A phenylalanine on one of the target's strands sat at the center of this site, with nonpolar side chains beside it and acidic ones around the rim. The target was a bacterial gamma-butyrobetaine hydroxylase-like N-terminal domain-containing protein, and the binder was an 85-residue minibinder that met it with its second and third helices. All structures and binding outcomes here were predicted by computation, and none was measured.

Target sequence: MTMSNNLFIKEFETMNDFILVSFSDETESIIPLEILRKKCPCADCSGEVDALGNLYKGPTKKLNDSSFQINGIQPVGYYGLRPFWKDGHSTGIFTIELLKELSE

Starting binder: SSPIAKILLKELEEHLRIMKRKLKFFKNKRRKRIFEMIAAAFDEFIAEARRKVNSKSARVQRDLQNSLRKYLKAIRKIIRQIDAQ

Folding the sequences together gives this model.
């Protein structure tokens, strides 16, 4: 697919304690897995805003060593990555914008 | 035992030394902490690689060489980012 001004994820690699993501603009994001997990954008980790603007955040799941270890990563279209953590957490999708923000 | 893994491991160790030296002068505290976390991950991998570098298993040697090449590619990109400030 040709996208004249869009970024897309070219490739990614998981090391022991960090992920490296390469983008179509020849830049990379290098993110420790601890940071990736702690910044998970899913509703369970970051909460939801209802129609009245109130933030609702359910019970915080207690993290352990397996919460920072990856079983796998599923690409989501051309724009995101969905990690499958060894603790069973898999509901977060990291967009290119978030991946770049976490690398800064 | 393959000399390829030993050569790659020595090269990775030298790159990590360079990375750590450059980090001493890195001014952004938040990004410096992130790079230090990454450097620690490289220390752990190197320790594991040192334990495997003399293995007589062809499979262990192949897997180690592949991992070393991945880490070398990553550390070269990291050093480039540090140089770009």
């Amino acid at each position: 697919m040709t996208m004249s001004n869009n970024l897309f994820i070219k490739e990614f690699e998981t090391m022991n304690d960090f992920i490296l993501v390469s983008f179509s603009d020849e830049t990379e994001s290098i993110i420790p897995l601890e940071i990736l997990r702690k910044k998970c954008p899913c509703a369970d980790c970051s909460g939801e805003v209802d129609a009245l603007g109130n933030l609702y955040k359910g019970p915080t799941k207690k993290l352990n060593d397996s919460s920072f270890q990856i079983n796998g990563i599923q690409p989501v279209g051309y724009y995101g990555l969905r990690p499958f953590w060894k603790d069973g957490h898999s509901t977060g999708i990291f967009t290119i914008e978030l991946l770049k923000e976490l690398s800064e | 035992s393959s000399p390829i893994a030993k050569i790659l491991l020595k090269e990775l160790e030298e790159h990590l030394r360079i990375m750590k030296r450059k980090l001493k002068f890195f001014k952004n505290k938040r990004r410096k902490r992130i790079f230090e976390m990454i450097a620690a991950a490289f220390d752990e991998f190197i320790a594991e690689a040192r334990r495997k570098v003399n293995s007589k298993s062809a499979r262990v040697q192949r897997d180690l060489q592949n991992s070393l090449r991945k880490y070398l590619k990553a550390i070269r990109k990291i050093i480039r980012q540090i140089d770009a400030q």

That central residue was the target's Phe18. Each mutant carried a substitution in the binder and was compared with the incumbent, the best design up to that point.

Tyr71Glu replaced a tyrosine on helix 3 that lay against target Met15 and Phe18 and hydrogen-bonded to the backbone of target Asn16. The mutant was predicted to bind far worse, and the model could not place it reliably. Glutamate probably failed to cover the nonpolar surface as the ring had, while bringing negative charge to an acidic site.

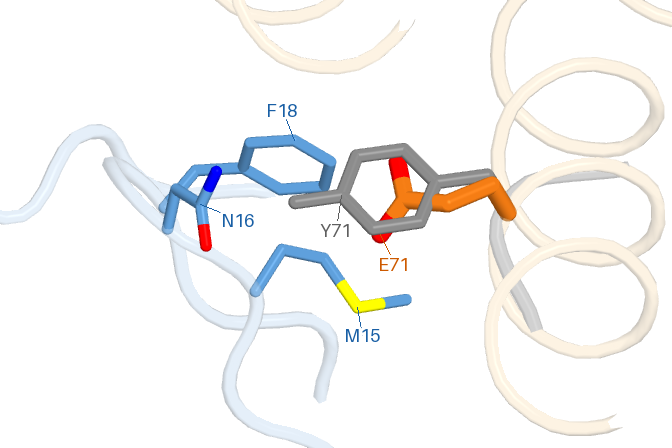
Tyr71Glu, laid onto the earlier design's pose, with the old side chain gray, the new one orange and target Met15, Asn16 and Phe18 blue. In every panel, a dashed line is a polar contact in that particular model; the text follows the consensus of the predictions, so the two can differ.

On helix 2, Ile38Leu reshaped a side chain that touched target Phe18 and Ile30. By the model, this mutant was far more likely to bind, and it became the incumbent. Leucine kept those contacts and reached target Pro32, while binder Lys73 gained a salt bridge to target Glu13. Moving the branch farther from the backbone seemed to improve the fit without adding bulk.

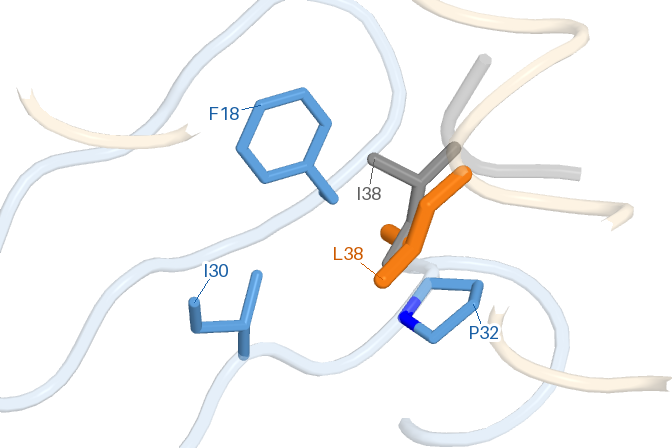
Ile38Leu beside target Phe18, Ile30 and Pro32.

Phe42Leu, a turn along the same helix, removed a ring that rested on target Phe18. Predicted binding was far worse. Leucine made no lasting contact with the target, which suggested that this incumbent relied on the longer reach of the ring.

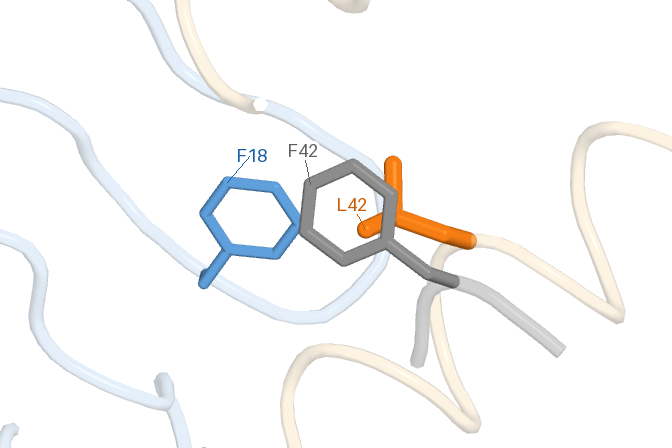
Phe42Leu beside target Phe18.

Arg30Asn shortened a helix 2 residue that hydrogen-bonded to the backbone of Glu104, at the end of the target chain. The mutant was less likely to bind, by the model. Asparagine found no stable partner, presumably because it lacked the length and positive charge to engage that acidic end.

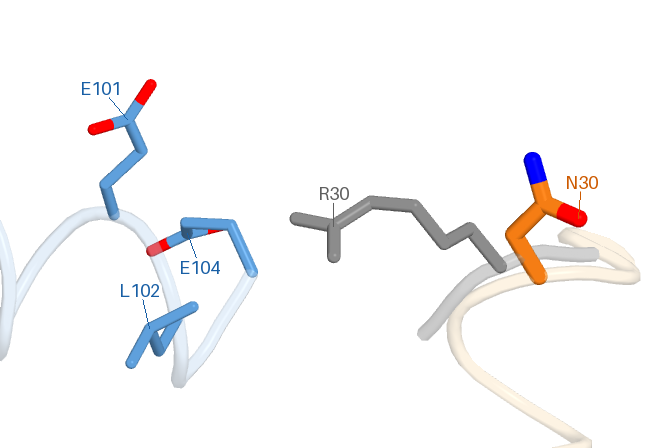
Arg30Asn with target Glu101, Leu102 and Glu104.

Met37Val altered a helix 2 side chain that stretched across target Pro32, Glu34 and Ile35. The model predicted worse binding. Valine touched only Pro32, and was probably too short to span the surface that flexible methionine had covered.

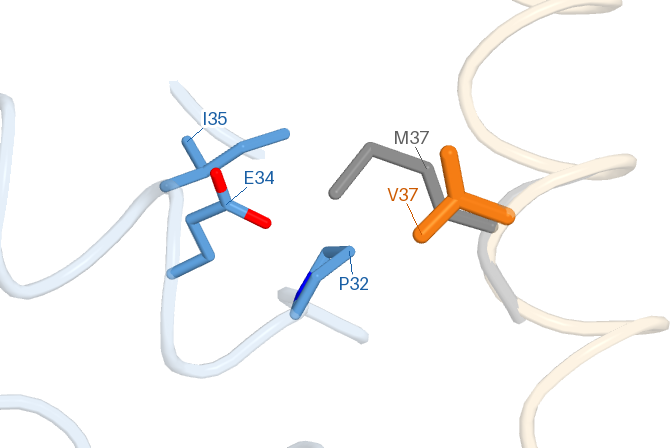
Met37Val with target Pro32, Glu34 and Ile35.

Glu48Gln neutralized a helix 2 residue that only grazed target Asn16. Predicted binding was about the same, and the incumbent stayed. Glutamine brushed Asn16 just as lightly, so the charge here appeared to matter little.

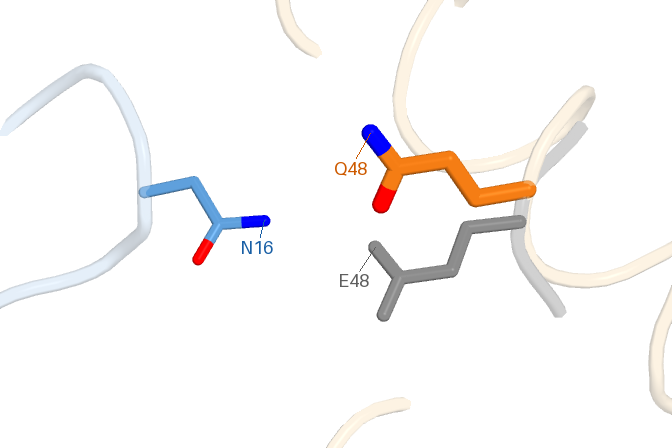
Glu48Gln near target Asn16.

On helix 3, Gln81Ser replaced a glutamine that hydrogen-bonded to the backbone of target Glu28. This mutant was predicted to bind far worse. Serine had no consistent contact, and binder Lys77 also came away from target Leu20. The longer glutamine may have held this part of the helix against the target's strands.

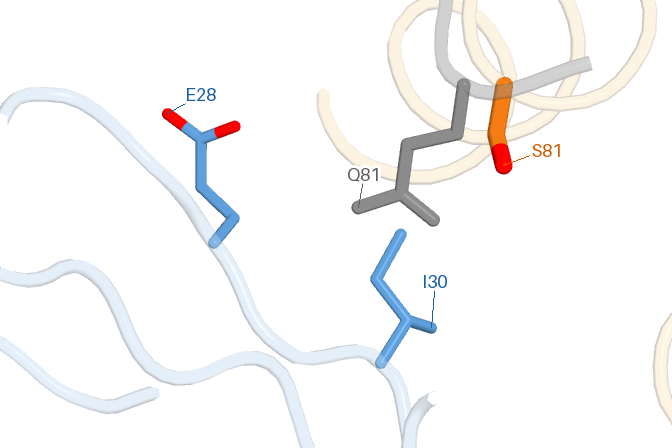
Gln81Ser with target Glu28 and Ile30.

Lys77Phe put a ring on helix 3 where lysine lay along target Leu20 and Glu28 and formed a salt bridge with the latter. Binding became far less likely, by the model. No trustworthy arrangement of the complex emerged, so contacts offered no explanation, though a broad, rigid ring may have been too large for the space.

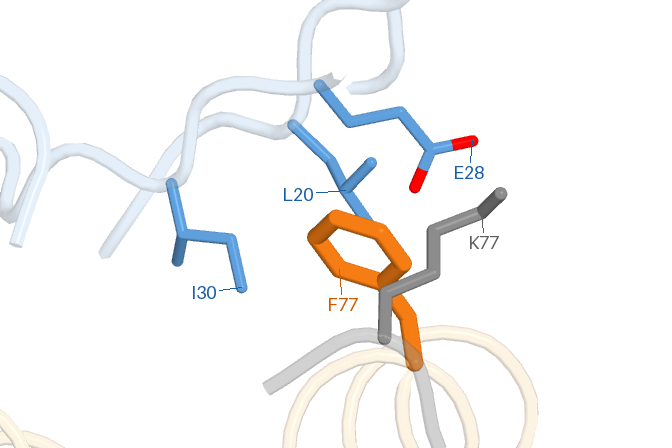
Lys77Phe with target Leu20, Glu28 and Ile30.

Glu44Arg reversed a negative charge on helix 2 that sat close to the target's equally negative Asp17. The mutant was predicted to bind better and took over as the incumbent. Arginine formed a salt bridge with Asp17, most likely turning a repulsion into an attraction.

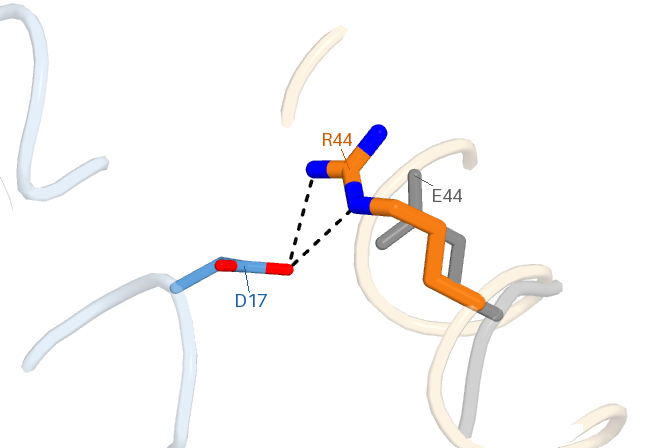
Glu44Arg beside target Asp17.

Arg44His then replaced the arginine paired with target Asp17. The prediction was for far worse binding. Histidine still hydrogen-bonded to Asp17, but the salt bridge was gone. A shorter side chain, mostly uncharged at neutral pH, was apparently a poor substitute.

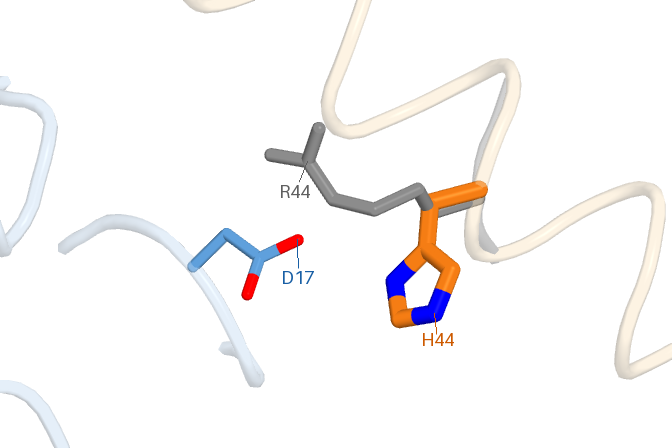
Arg44His beside target Asp17.

Phe42Leu came up again, now in the binder carrying Arg44, where the ring still leaned on target Phe18. This time predicted binding was essentially unchanged, and the incumbent kept Phe42. Leucine again lost touch with the target, so its own contacts did not explain the difference. Perhaps the salt bridge from nearby Arg44 made the ring dispensable, since the cost of a substitution can depend on its background.

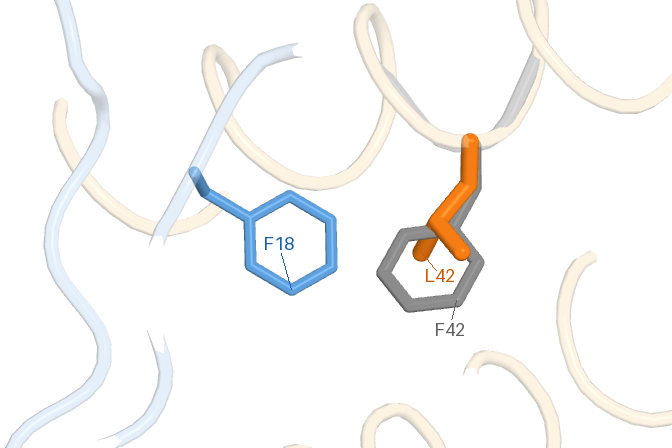
Phe42Leu with target Phe18.

Glu48Thr changed a glutamate that, in this incumbent, hydrogen-bonded to target Asn16. By the model, the mutant was about as likely to bind, and it was not kept. Threonine made no persistent contact, while binder Lys70 settled against target Met15. The lost bond was probably worth little, as is common where water competes for polar groups.

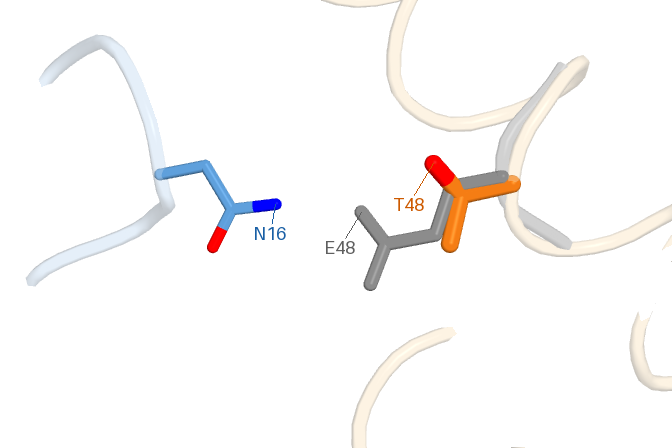
Glu48Thr near target Asn16.

Glu48Asp kept the charge but shortened the side chain bonded to target Asn16. Predicted binding hardly moved, leaving the incumbent in place. Aspartate did not hold on to the target, binder Lys70 met target Met15, and binder Lys73 lost its salt bridge to target Glu13. Position 48 again looked peripheral.

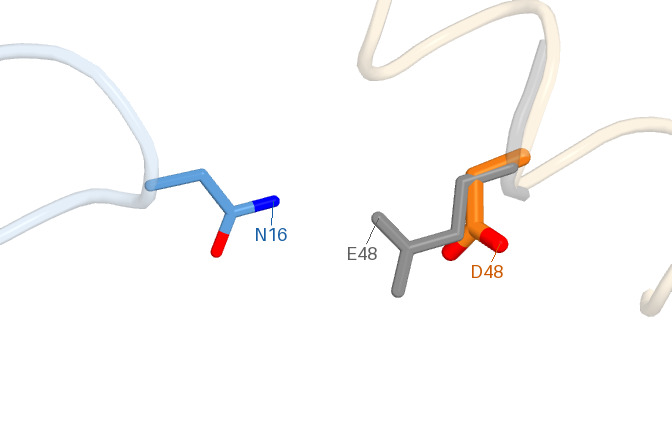
Glu48Asp near target Asn16.

Arg44Lys exchanged the arginine bridging to target Asp17 for another basic residue. The mutant was predicted to bind about equally well, and arginine stayed. Lysine preserved that salt bridge, although binder Lys73 parted from target Glu13. A positive charge on a long side chain seemed to be what counted at position 44.

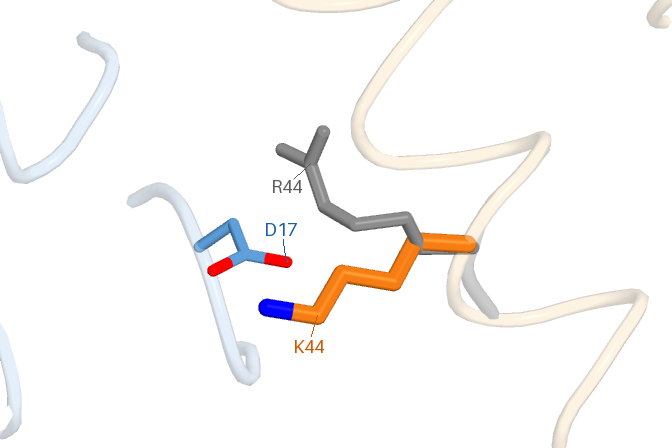
Arg44Lys beside target Asp17.

Phe45Leu removed a helix 2 ring that had only glancing contact with target Asn16. The model predicted far worse binding and gave no dependable placement for the binder. So faint a contact did not account for the loss. The ring may instead have supported the binder's own fold or neighboring interface residues.

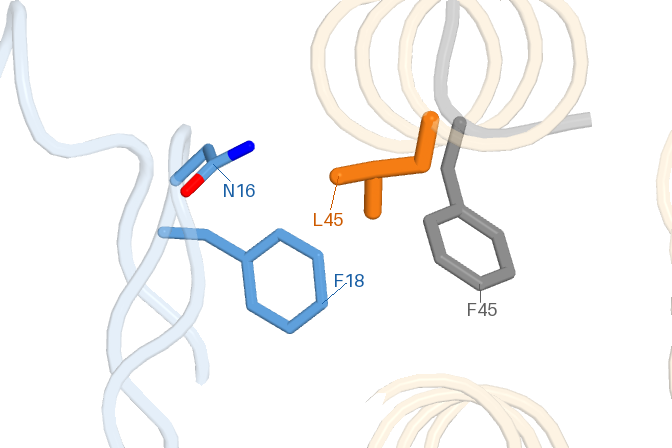
Phe45Leu with target Asn16 and Phe18.

Lys77Ile put a branched, nonpolar residue in place of the lysine that touched target Leu20 and paired with target Glu28. This mutant was more likely to bind, by the model, and became the incumbent. Isoleucine gave up the salt bridge but nestled against target Leu20, Glu28 and Ile30. Binder Lys70 and Lys73 also gained contact with target Met15 and Leu20, respectively. Set beside the phenylalanine result, this suggested a nonpolar patch with room only for a compact side chain.

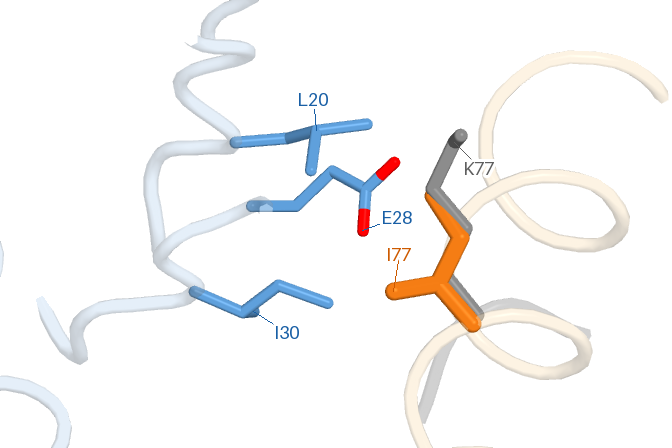
Lys77Ile with target Leu20, Glu28 and Ile30.

Phe42Tyr added a hydroxyl to the ring lying on target Phe18. There was no appreciable change in predicted binding, and the substitution was not carried forward. Tyrosine kept the Phe18 contact, and its hydroxyl seemed neither to help nor to interfere.

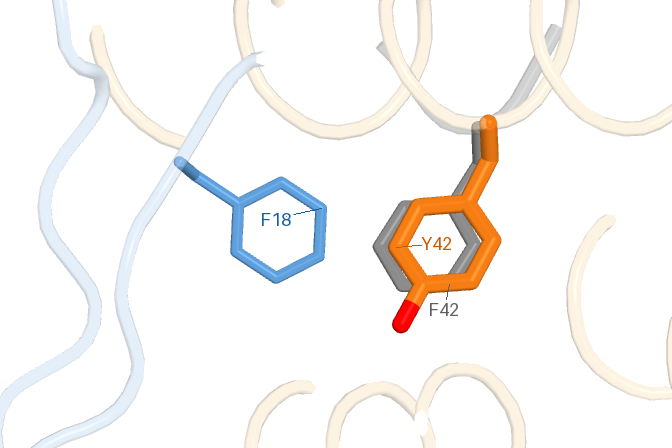
Phe42Tyr beside target Phe18.

Tyr71Gln substituted a neutral amide for the tyrosine that covered target Met15 and Phe18 and bonded to the backbone of target Asn16. The mutant was far less likely to bind, by the model. Glutamine hydrogen-bonded to Asn16 but no longer covered Met15 or Phe18. Around it, binder Ala41 left target Asp17, binder Glu48 lost Asn16 as binder Phe45 moved against it, and binder Lys70 traded Met15 for a salt bridge with target Glu13. As with glutamate, the likely problem was the missing aromatic ring.

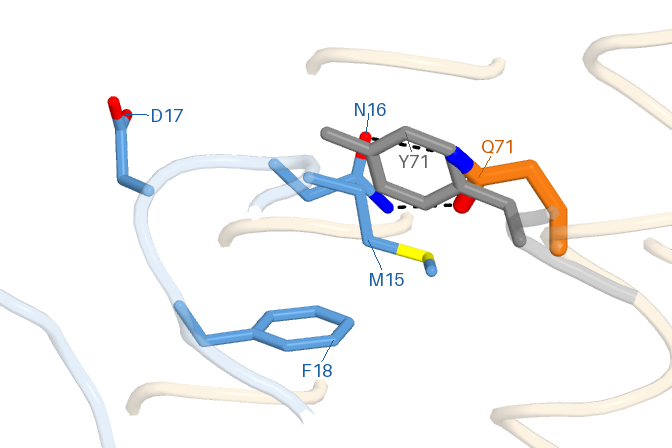
Tyr71Gln with target Met15, Asn16, Asp17 and Phe18.

The best design overall was Ile38Leu/Glu44Arg/Lys77Ile. It was predicted to bind far better than the starting binder, and its interface was modelled with confidence.

Final binder: SSPIAKILLKELEEHLRIMKRKLKFFKNKRRKRIFEMLAAAFDRFIAEARRKVNSKSARVQRDLQNSLRKYLKAIRIIIRQIDAQ

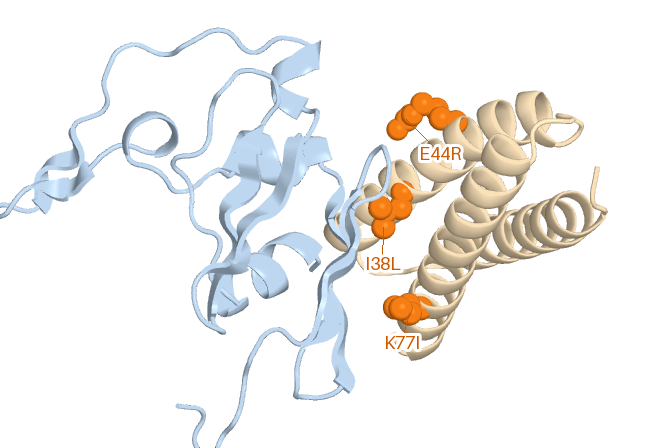
The whole final complex, with the target pale blue, the binder pale orange and the Ile38Leu/Glu44Arg/Lys77Ile side chains as orange spheres.

Taken together, the predictions favored a binder that covered the target's nonpolar center with closely fitting side chains: Tyr71 over target Met15 and Phe18, Leu38 across target Phe18, Ile30 and Pro32, Ile77 against target Leu20 and Ile30, and Met37 along target Pro32, Glu34 and Ile35. At the rim they favored arginine or lysine at binder position 44, opposite target Asp17, and the binder's long Arg30 and Gln81 for reaching the target backbone. Binder Phe45 was worth keeping despite its slight contact, an aromatic ring was the safer choice at position 42, and position 48 tolerated every residue tried. The predictions disfavored an acid or histidine at 44, a small polar replacement for the ring at 71, a bulky ring at 77, and shorter side chains at 30, 37, 45 and 81.